# Mutations in an antibody Fv directed at a DUF721 domain-containing protein

The target was a DUF721 domain-containing protein from Bacteroidota: MRKSNTENIGNLLQDFVRILNIDEKLKETKIISAWEKLVGKRISKATSNIYIRNHILYVHVSSSIVRQELSMVKEDLLMRLNTEQAEGLLDKIVIK

The starting Fv, numbered sequentially along each chain, was: VH: EVQLQQSGAELVRPGALVKLSCKASGFTFTNEETHWVKQRPEQGLELIGWINPKKGKLIYDPKFQDKASITADTSSNTAYLQLSSLTSEDTAVYYCARPWGIRGLYWGQGTTLTVSS VL: DIKMTQSPSSMSASLGESVTITCKASRDLSNKLSWYQQKPWKSPKTLIYYARILGDGVPSRFSGSGSGQDYSLTISSLESDDTATYYCLQSYSGLYTFGSGTKLELK

All structures and effects on binding were estimates from computational prediction, and none was measured.

## Heavy Gly101Pro / light Ile53Val

What this pair did was reduce predicted binding. Heavy Gly101, in CDR-H3, had hydrogen-bonded through its backbone to target Arg80, and light Ile53, in CDR-L2, had rested against target Glu69. The candidate could not be placed reliably on the target. Proline restricts the backbone and may have distorted CDR-H3, although neither mutation was tested alone.

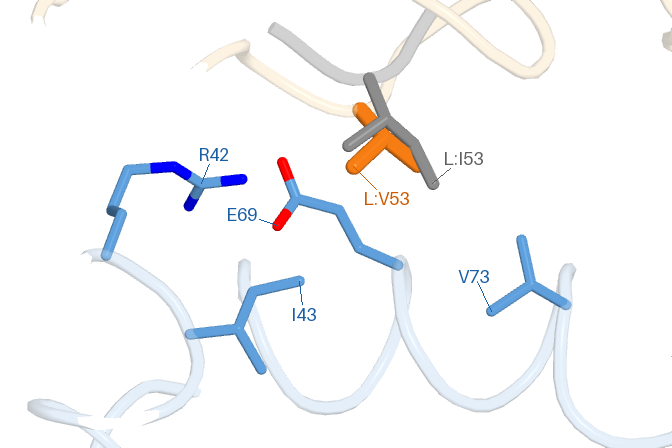
Light Ile53Val near target Glu69 and Val73, with the old side chain gray, the new one orange and target residues blue. Each close-up shows one of several predicted models, with close polar atoms joined by dashes; a bond that most other predictions lack is treated as absent in the text.

## Heavy Trp100Leu/Ile102Arg

The computed effect was strongly unfavorable for binding. Heavy Trp100 had only grazed the target, whereas heavy Ile102 had sat among target Leu38, Val39, Val73 and Leu77, its backbone hydrogen-bonded to that of Leu38. No dependable complex emerged, plausibly because a charged arginine suited this hydrophobic patch poorly.

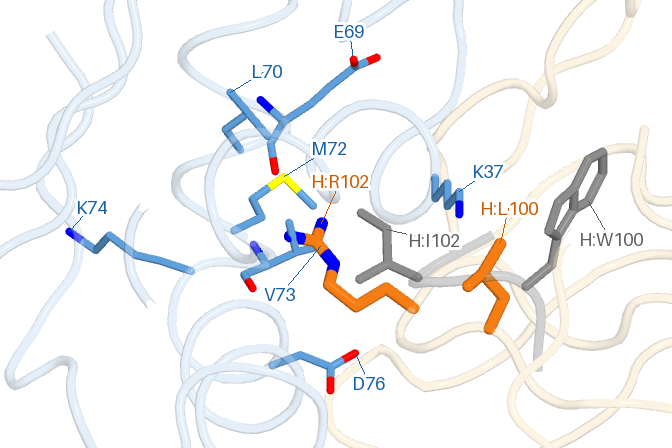
Heavy Trp100Leu/Ile102Arg superimposed on the earlier pose, with target Lys37, Met72, Val73 and Asp76.

## Heavy Gly101Tyr/Ile102Leu

Against the starting design, this candidate lost heavily on predicted binding. Its position on the target was uncertain. A bulky tyrosine may have disturbed the backbone bond to target Arg80, or leucine, which branches differently from isoleucine, may have fitted the hydrophobic patch less well.

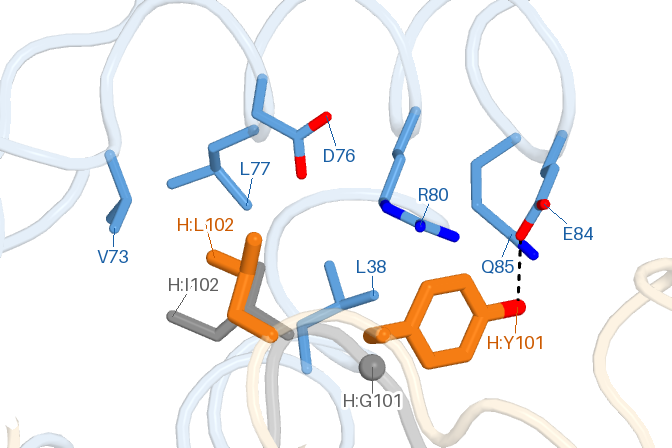
Heavy Gly101Tyr/Ile102Leu beside target Leu38, Val73, Leu77 and Arg80.

## Light Tyr49Gly/Tyr50Arg

As modelled, these mutations were a large loss for binding. Light Tyr49, a framework residue, had brushed target Val39 and Ile43. Light Tyr50 had lain against target Met72 and Val73 and hydrogen-bonded to the Met72 backbone. Removing both rings presumably stripped away useful packing, but the new complex was too uncertain to show this.

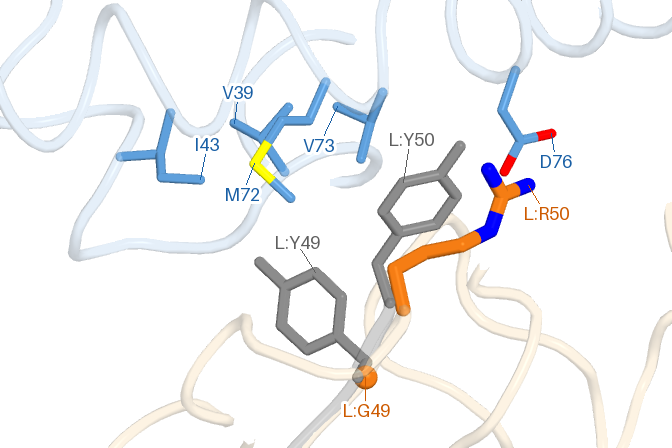
Light Tyr49Gly/Tyr50Arg overlaid on the earlier pose, with target Val39, Ile43, Met72 and Val73.

## Heavy Asn31Tyr/Arg103Gln

This pair was predicted to be favorable for binding and became the best design so far. In CDR-H1, heavy Asn31 had scarcely reached target Glu84, whereas the tyrosine packed against it and formed a backbone hydrogen bond. Heavy Gln103 kept the arginine's bond to the target Lys37 backbone and its contact with Val39, though not with Gly40. The fuller engagement of Glu84 was one plausible cause; removing a positive charge near the target's lysines was another.

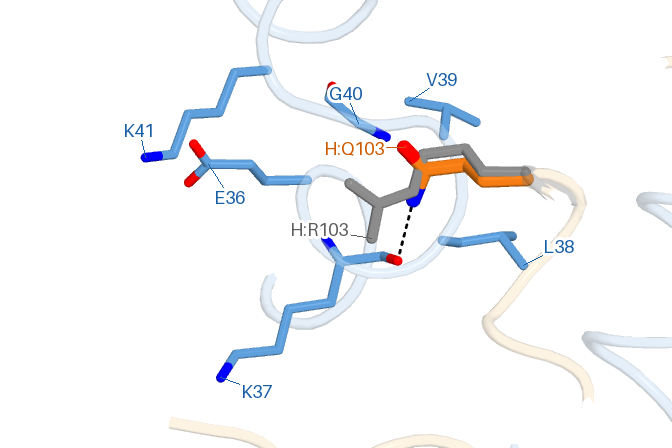
Heavy Arg103Gln beside target Lys37, Val39 and Gly40.

## Heavy Thr30Ile / light Ile53Leu

This candidate was expected to bind the target worse than the new best design. Heavy Thr30 had hydrogen-bonded to target Glu84 through both backbone and side chain, while isoleucine, which has no hydroxyl, made no lasting contact. Light Leu53 still met target Glu69. The visible loss therefore lay in CDR-H1, although the light-chain mutation may also have contributed.

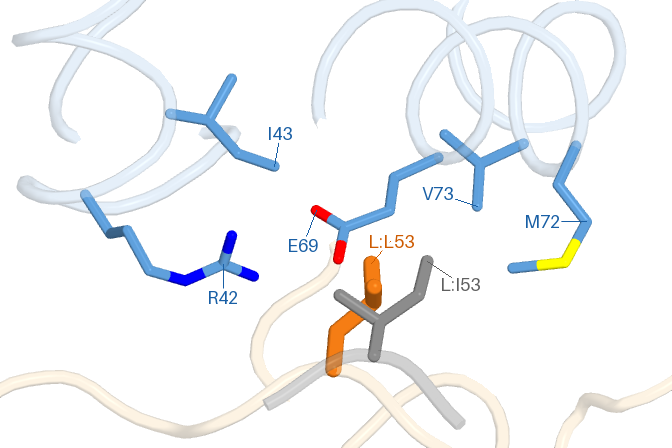
Light Ile53Leu among target Arg42, Glu69 and Met72.

## Heavy Ile102Leu / light Tyr50Val

What these mutations did was sharply weaken computed binding. Heavy Leu102 retained the backbone bond to target Leu38, but its packing shifted from Leu38 and Val39 toward the charged Asp76 and Arg80. In the best design so far, light Tyr50 touched target Val73 and hydrogen-bonded to Asp76; valine kept only the Val73 contact. Hydrophobic character alone was apparently insufficient at one or both positions.

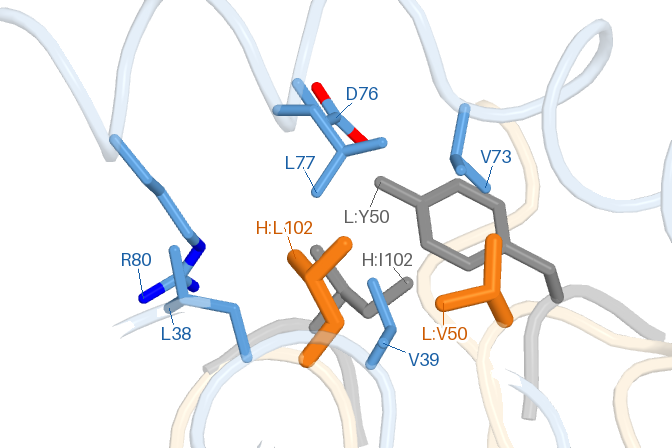
Heavy Ile102Leu / light Tyr50Val with target Leu38, Val39, Val73, Asp76 and Arg80.

## Heavy Ile102Lys / light Tyr50Ile

The predicted effect on binding was highly unfavorable. No trustworthy arrangement of the complex was found. In the earlier geometry, lysine would have brought a charge into the target's hydrophobic patch, and isoleucine could not have replaced the tyrosine's hydrogen bond to target Asp76.

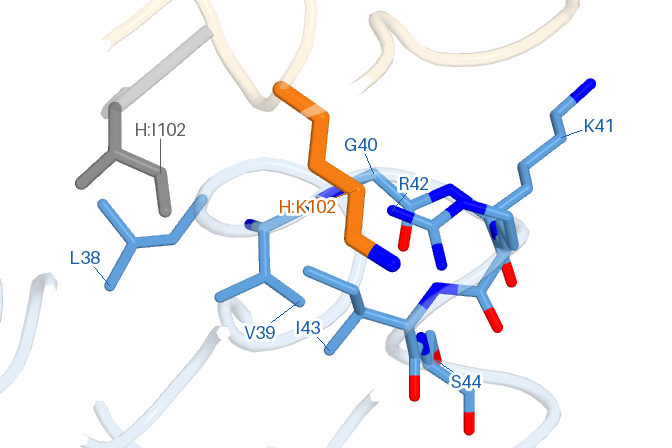
Heavy Ile102Lys placed on the earlier pose, alongside target Leu38 through Ser44.

## Heavy Thr30Val / light Leu54Gln

Against the best design so far, this candidate roughly tied on predicted binding and was not kept. Heavy Val30 lost the threonine's hydrogen bonds to target Glu84 but, unlike the earlier isoleucine, stayed in contact. Heavy Gln103 also lost its bond to target Lys37. Light Gln54 gained a backbone hydrogen bond to target Arg42, which leucine had hardly reached, so gains and losses may have cancelled.

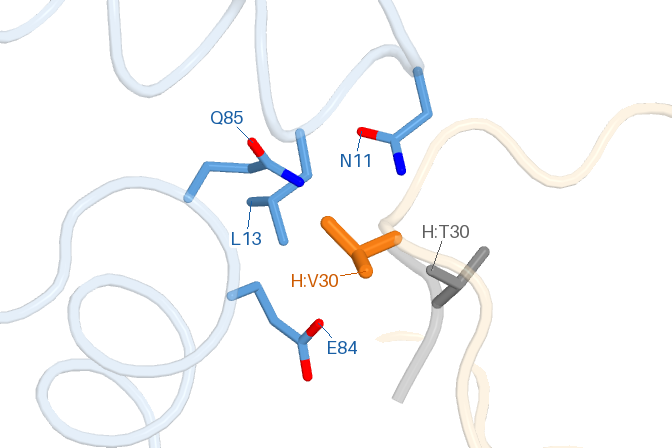
Heavy Thr30Val next to target Glu84 and Gln85.

## Heavy Ile102Glu/Gln103Val

By the prediction, this pair was a major loss for binding. The candidate had no well-defined position on the target. Glutamate would have been costly to bury among the target's leucines and valines, and valine at heavy 103 lacked a polar side chain to offer the target Lys37 backbone.

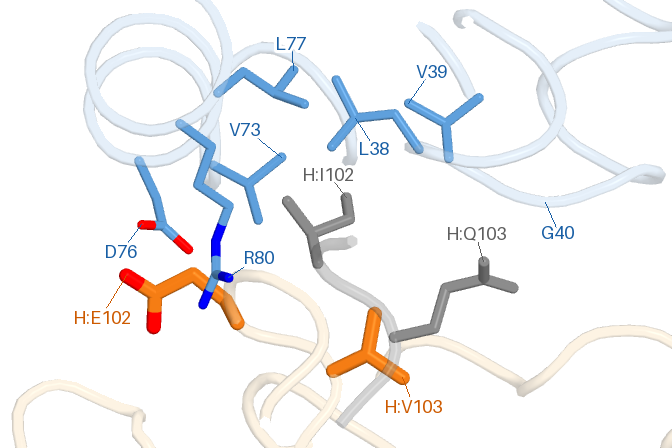
Heavy Ile102Glu/Gln103Val superimposed on the earlier pose, with target Leu38, Val39, Val73 and Leu77.

## Heavy Gly26Trp / light Tyr50Glu

These mutations were computed to be unfavorable for binding. Neither glycine nor tryptophan at heavy 26 made a consistent target contact. Light Glu50 still touched target Val73, but set a negative charge close to Asp76, where the tyrosine had formed a hydrogen bond. Repulsion between the two carboxylates was a likely contributor.

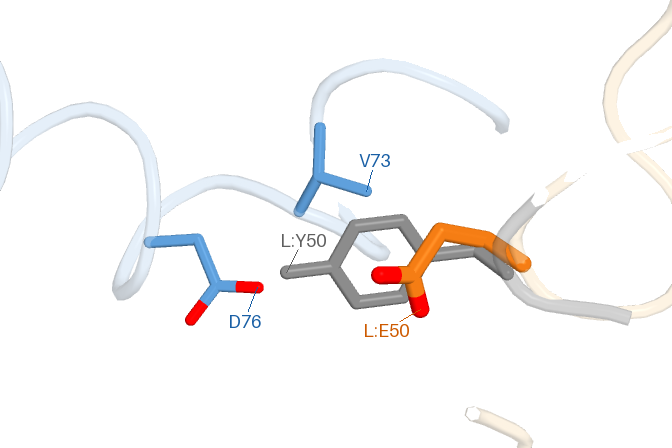
Light Tyr50Glu beside target Val73 and Asp76.

## Heavy Pro99Glu/Trp100Leu

This candidate was expected to bind the target better, and both mutations were carried forward. Heavy Pro99 had only skimmed target Arg80, whereas glutamate formed a salt bridge with it. Heavy Trp100 had by then come to rest against target Lys37, and leucine kept only faint contact there. The new charge pair probably outweighed the lost packing, although its contribution was not isolated.

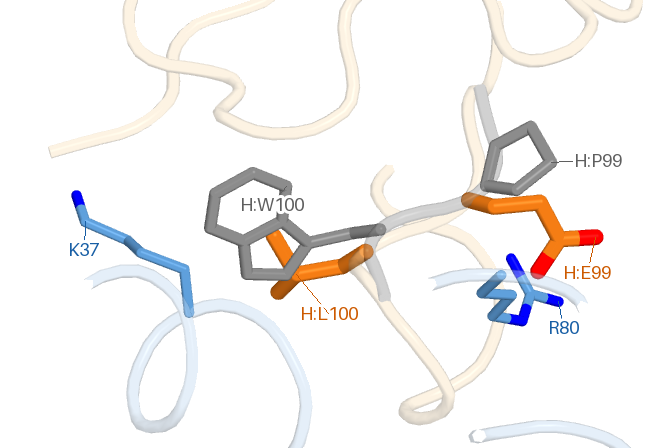
Heavy Pro99Glu/Trp100Leu with target Lys37 and Arg80.

## Heavy Lys55Arg / light Arg52Tyr

What this pair did was lower modelled binding relative to the updated design. In CDR-H2, heavy Lys55 had made no stable contact, and arginine merely grazed target Thr83. Light Tyr52 lay against target Met72, as the arginine had. The contacts did not explain the decline.

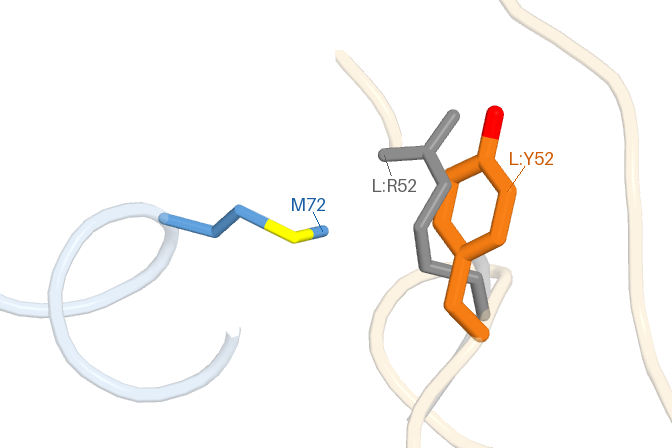
Light Arg52Tyr beside target Met72.

## Heavy Phe29Asn / light Leu54Ile

The computed effect was favorable for binding, and the candidate became the best design so far. Heavy Phe29 had contacted target Leu38 and Glu84. Asparagine gave up Leu38, kept Glu84 and hydrogen-bonded to Gln85, suggesting that a small amide suited this polar stretch. Light Ile54 turned a marginal contact with target Arg42 into packing. Elsewhere, heavy Gly26 gained a backbone bond to target Lys37, while heavy Ile102 stopped packing against Leu38. Either mutation, or both, could have produced the gain.

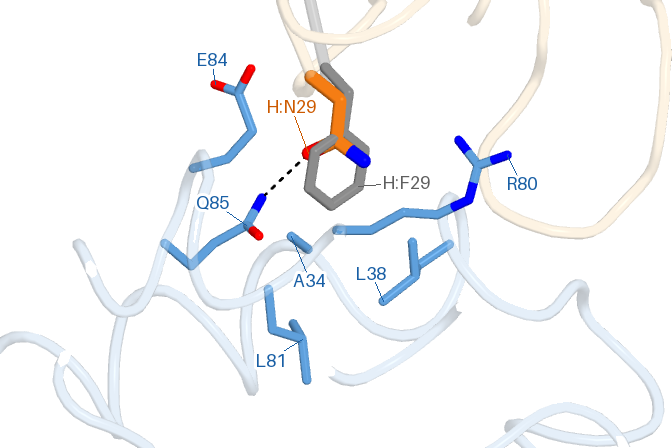
Heavy Phe29Asn among target Leu38, Glu84 and Gln85.

## Heavy Asn29Lys/Leu100Lys

Against that design, the two lysines lost on predicted binding. Heavy Lys29 held neither target Glu84 nor Gln85, and neighbouring heavy Thr30 lost a hydrogen bond to Glu84. Heavy Lys100 remained as peripheral as leucine had been. Heavy Ile102 regained its packing with target Leu38, but this apparently did not offset the losses in CDR-H1.

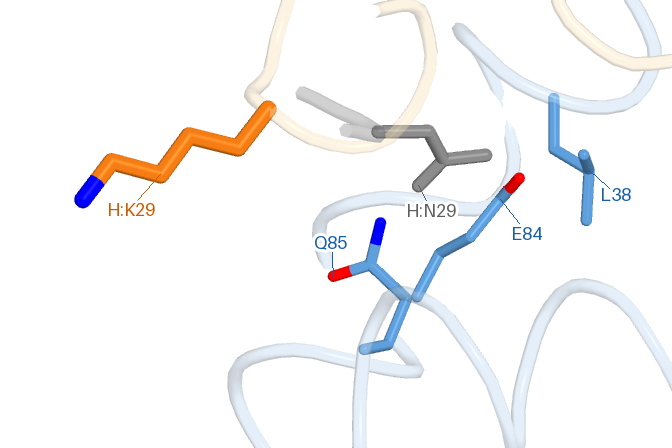
Heavy Asn29Lys with target Leu38, Glu84 and Gln85.

## Light Tyr50Leu/Ile53His

As modelled, this pair was a severe loss for binding. Light Tyr50 had covered target Val73 and Asp76 and hydrogen-bonded to the latter, while light Ile53 had contacted target Glu69 and Met72. The new contacts could not be assigned with confidence. Leucine lacked the tyrosine's hydroxyl, and the more polar histidine may have packed less well.

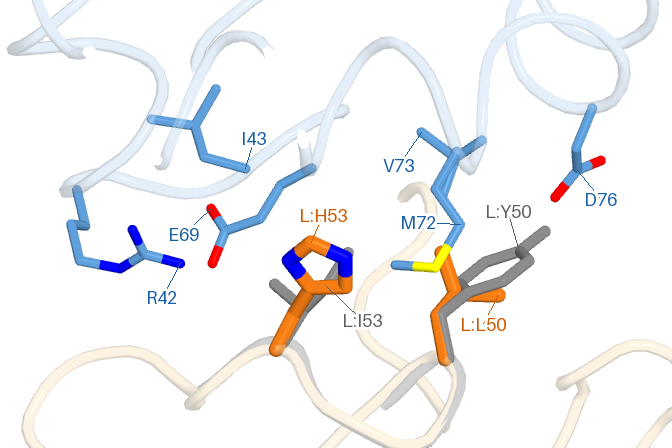
Light Tyr50Leu/Ile53His overlaid on the earlier pose, with target Glu69, Met72, Val73 and Asp76.

## Heavy Thr30Arg/Ile102Phe

This candidate was expected to bind the target far worse. Heavy Arg30 touched target Glu84 but lost the threonine's hydrogen bonds and formed no salt bridge. Heavy Phe102 kept the backbone bond to target Leu38, yet exchanged Val39 and Val73 for packing with Leu38, Asp76, Leu77 and Arg80. Light Tyr49 gained a bond to the target Val39 backbone, and light Ile53 lost target Met72. The larger side chains may have forced a poorer overall fit.

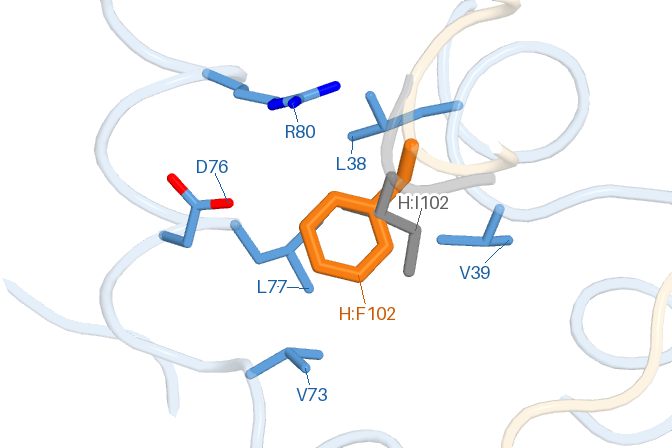
Heavy Ile102Phe among target Leu38, Val39, Val73, Leu77 and Arg80.

## The final design and the target's preferences

The best design overall carried heavy Phe29Asn/Asn31Tyr/Pro99Glu/Trp100Leu/Arg103Gln and light Leu54Ile. It was predicted to bind far better than the starting Fv, with a confidently modelled interface.

Its sequence was: VH: EVQLQQSGAELVRPGALVKLSCKASGFTNTYEETHWVKQRPEQGLELIGWINPKKGKLIYDPKFQDKASITADTSSNTAYLQLSSLTSEDTAVYYCARELGIQGLYWGQGTTLTVSS VL: DIKMTQSPSSMSASLGESVTITCKASRDLSNKLSWYQQKPWKSPKTLIYYARIIGDGVPSRFSGSGSGQDYSLTISSLESDDTATYYCLQSYSGLYTFGSGTKLELK

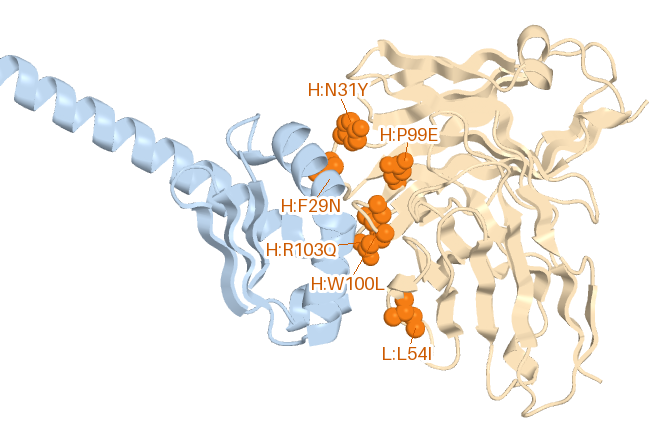
The final complex, with the target pale blue, the binder pale orange and side chains that differ from the start as orange spheres.

In CDR-H3, the predictions favored isoleucine at heavy 102, against target Val39 and Val73 and backbone-bonded to Leu38. Around it, they favored glycine at heavy 101 and an acidic residue at heavy 99, both engaging target Arg80, and a hydrogen-bond donor at heavy 103 for the target Lys37 backbone. In CDR-H1, they favored small, neutral, polar residues at heavy 29 and 30 for target Gln85 and Glu84, with heavy Tyr31 spread across target Met79, Arg80, Thr83 and Glu84.

On the light chain, the favored arrangement had Tyr50 supplying both a ring for target Val73 and a hydroxyl for target Asp76. Light Arg52, Ile53 and Ile54 packed against target Met72, Glu69 and Arg42, and light Asp56 bonded to the backbone of target Lys41 and Arg42.

The predictions disfavored every candidate that replaced heavy Gly101, heavy Ile102, light Tyr50 or light Ile53, even with similar residues. Charge at heavy 102 and an acid beside target Asp76 appeared best avoided, and basic residues at heavy 29 or 30 gained no salt bridge with target Glu84. Because all mutations came in pairs, these preferences at single positions remained inferences.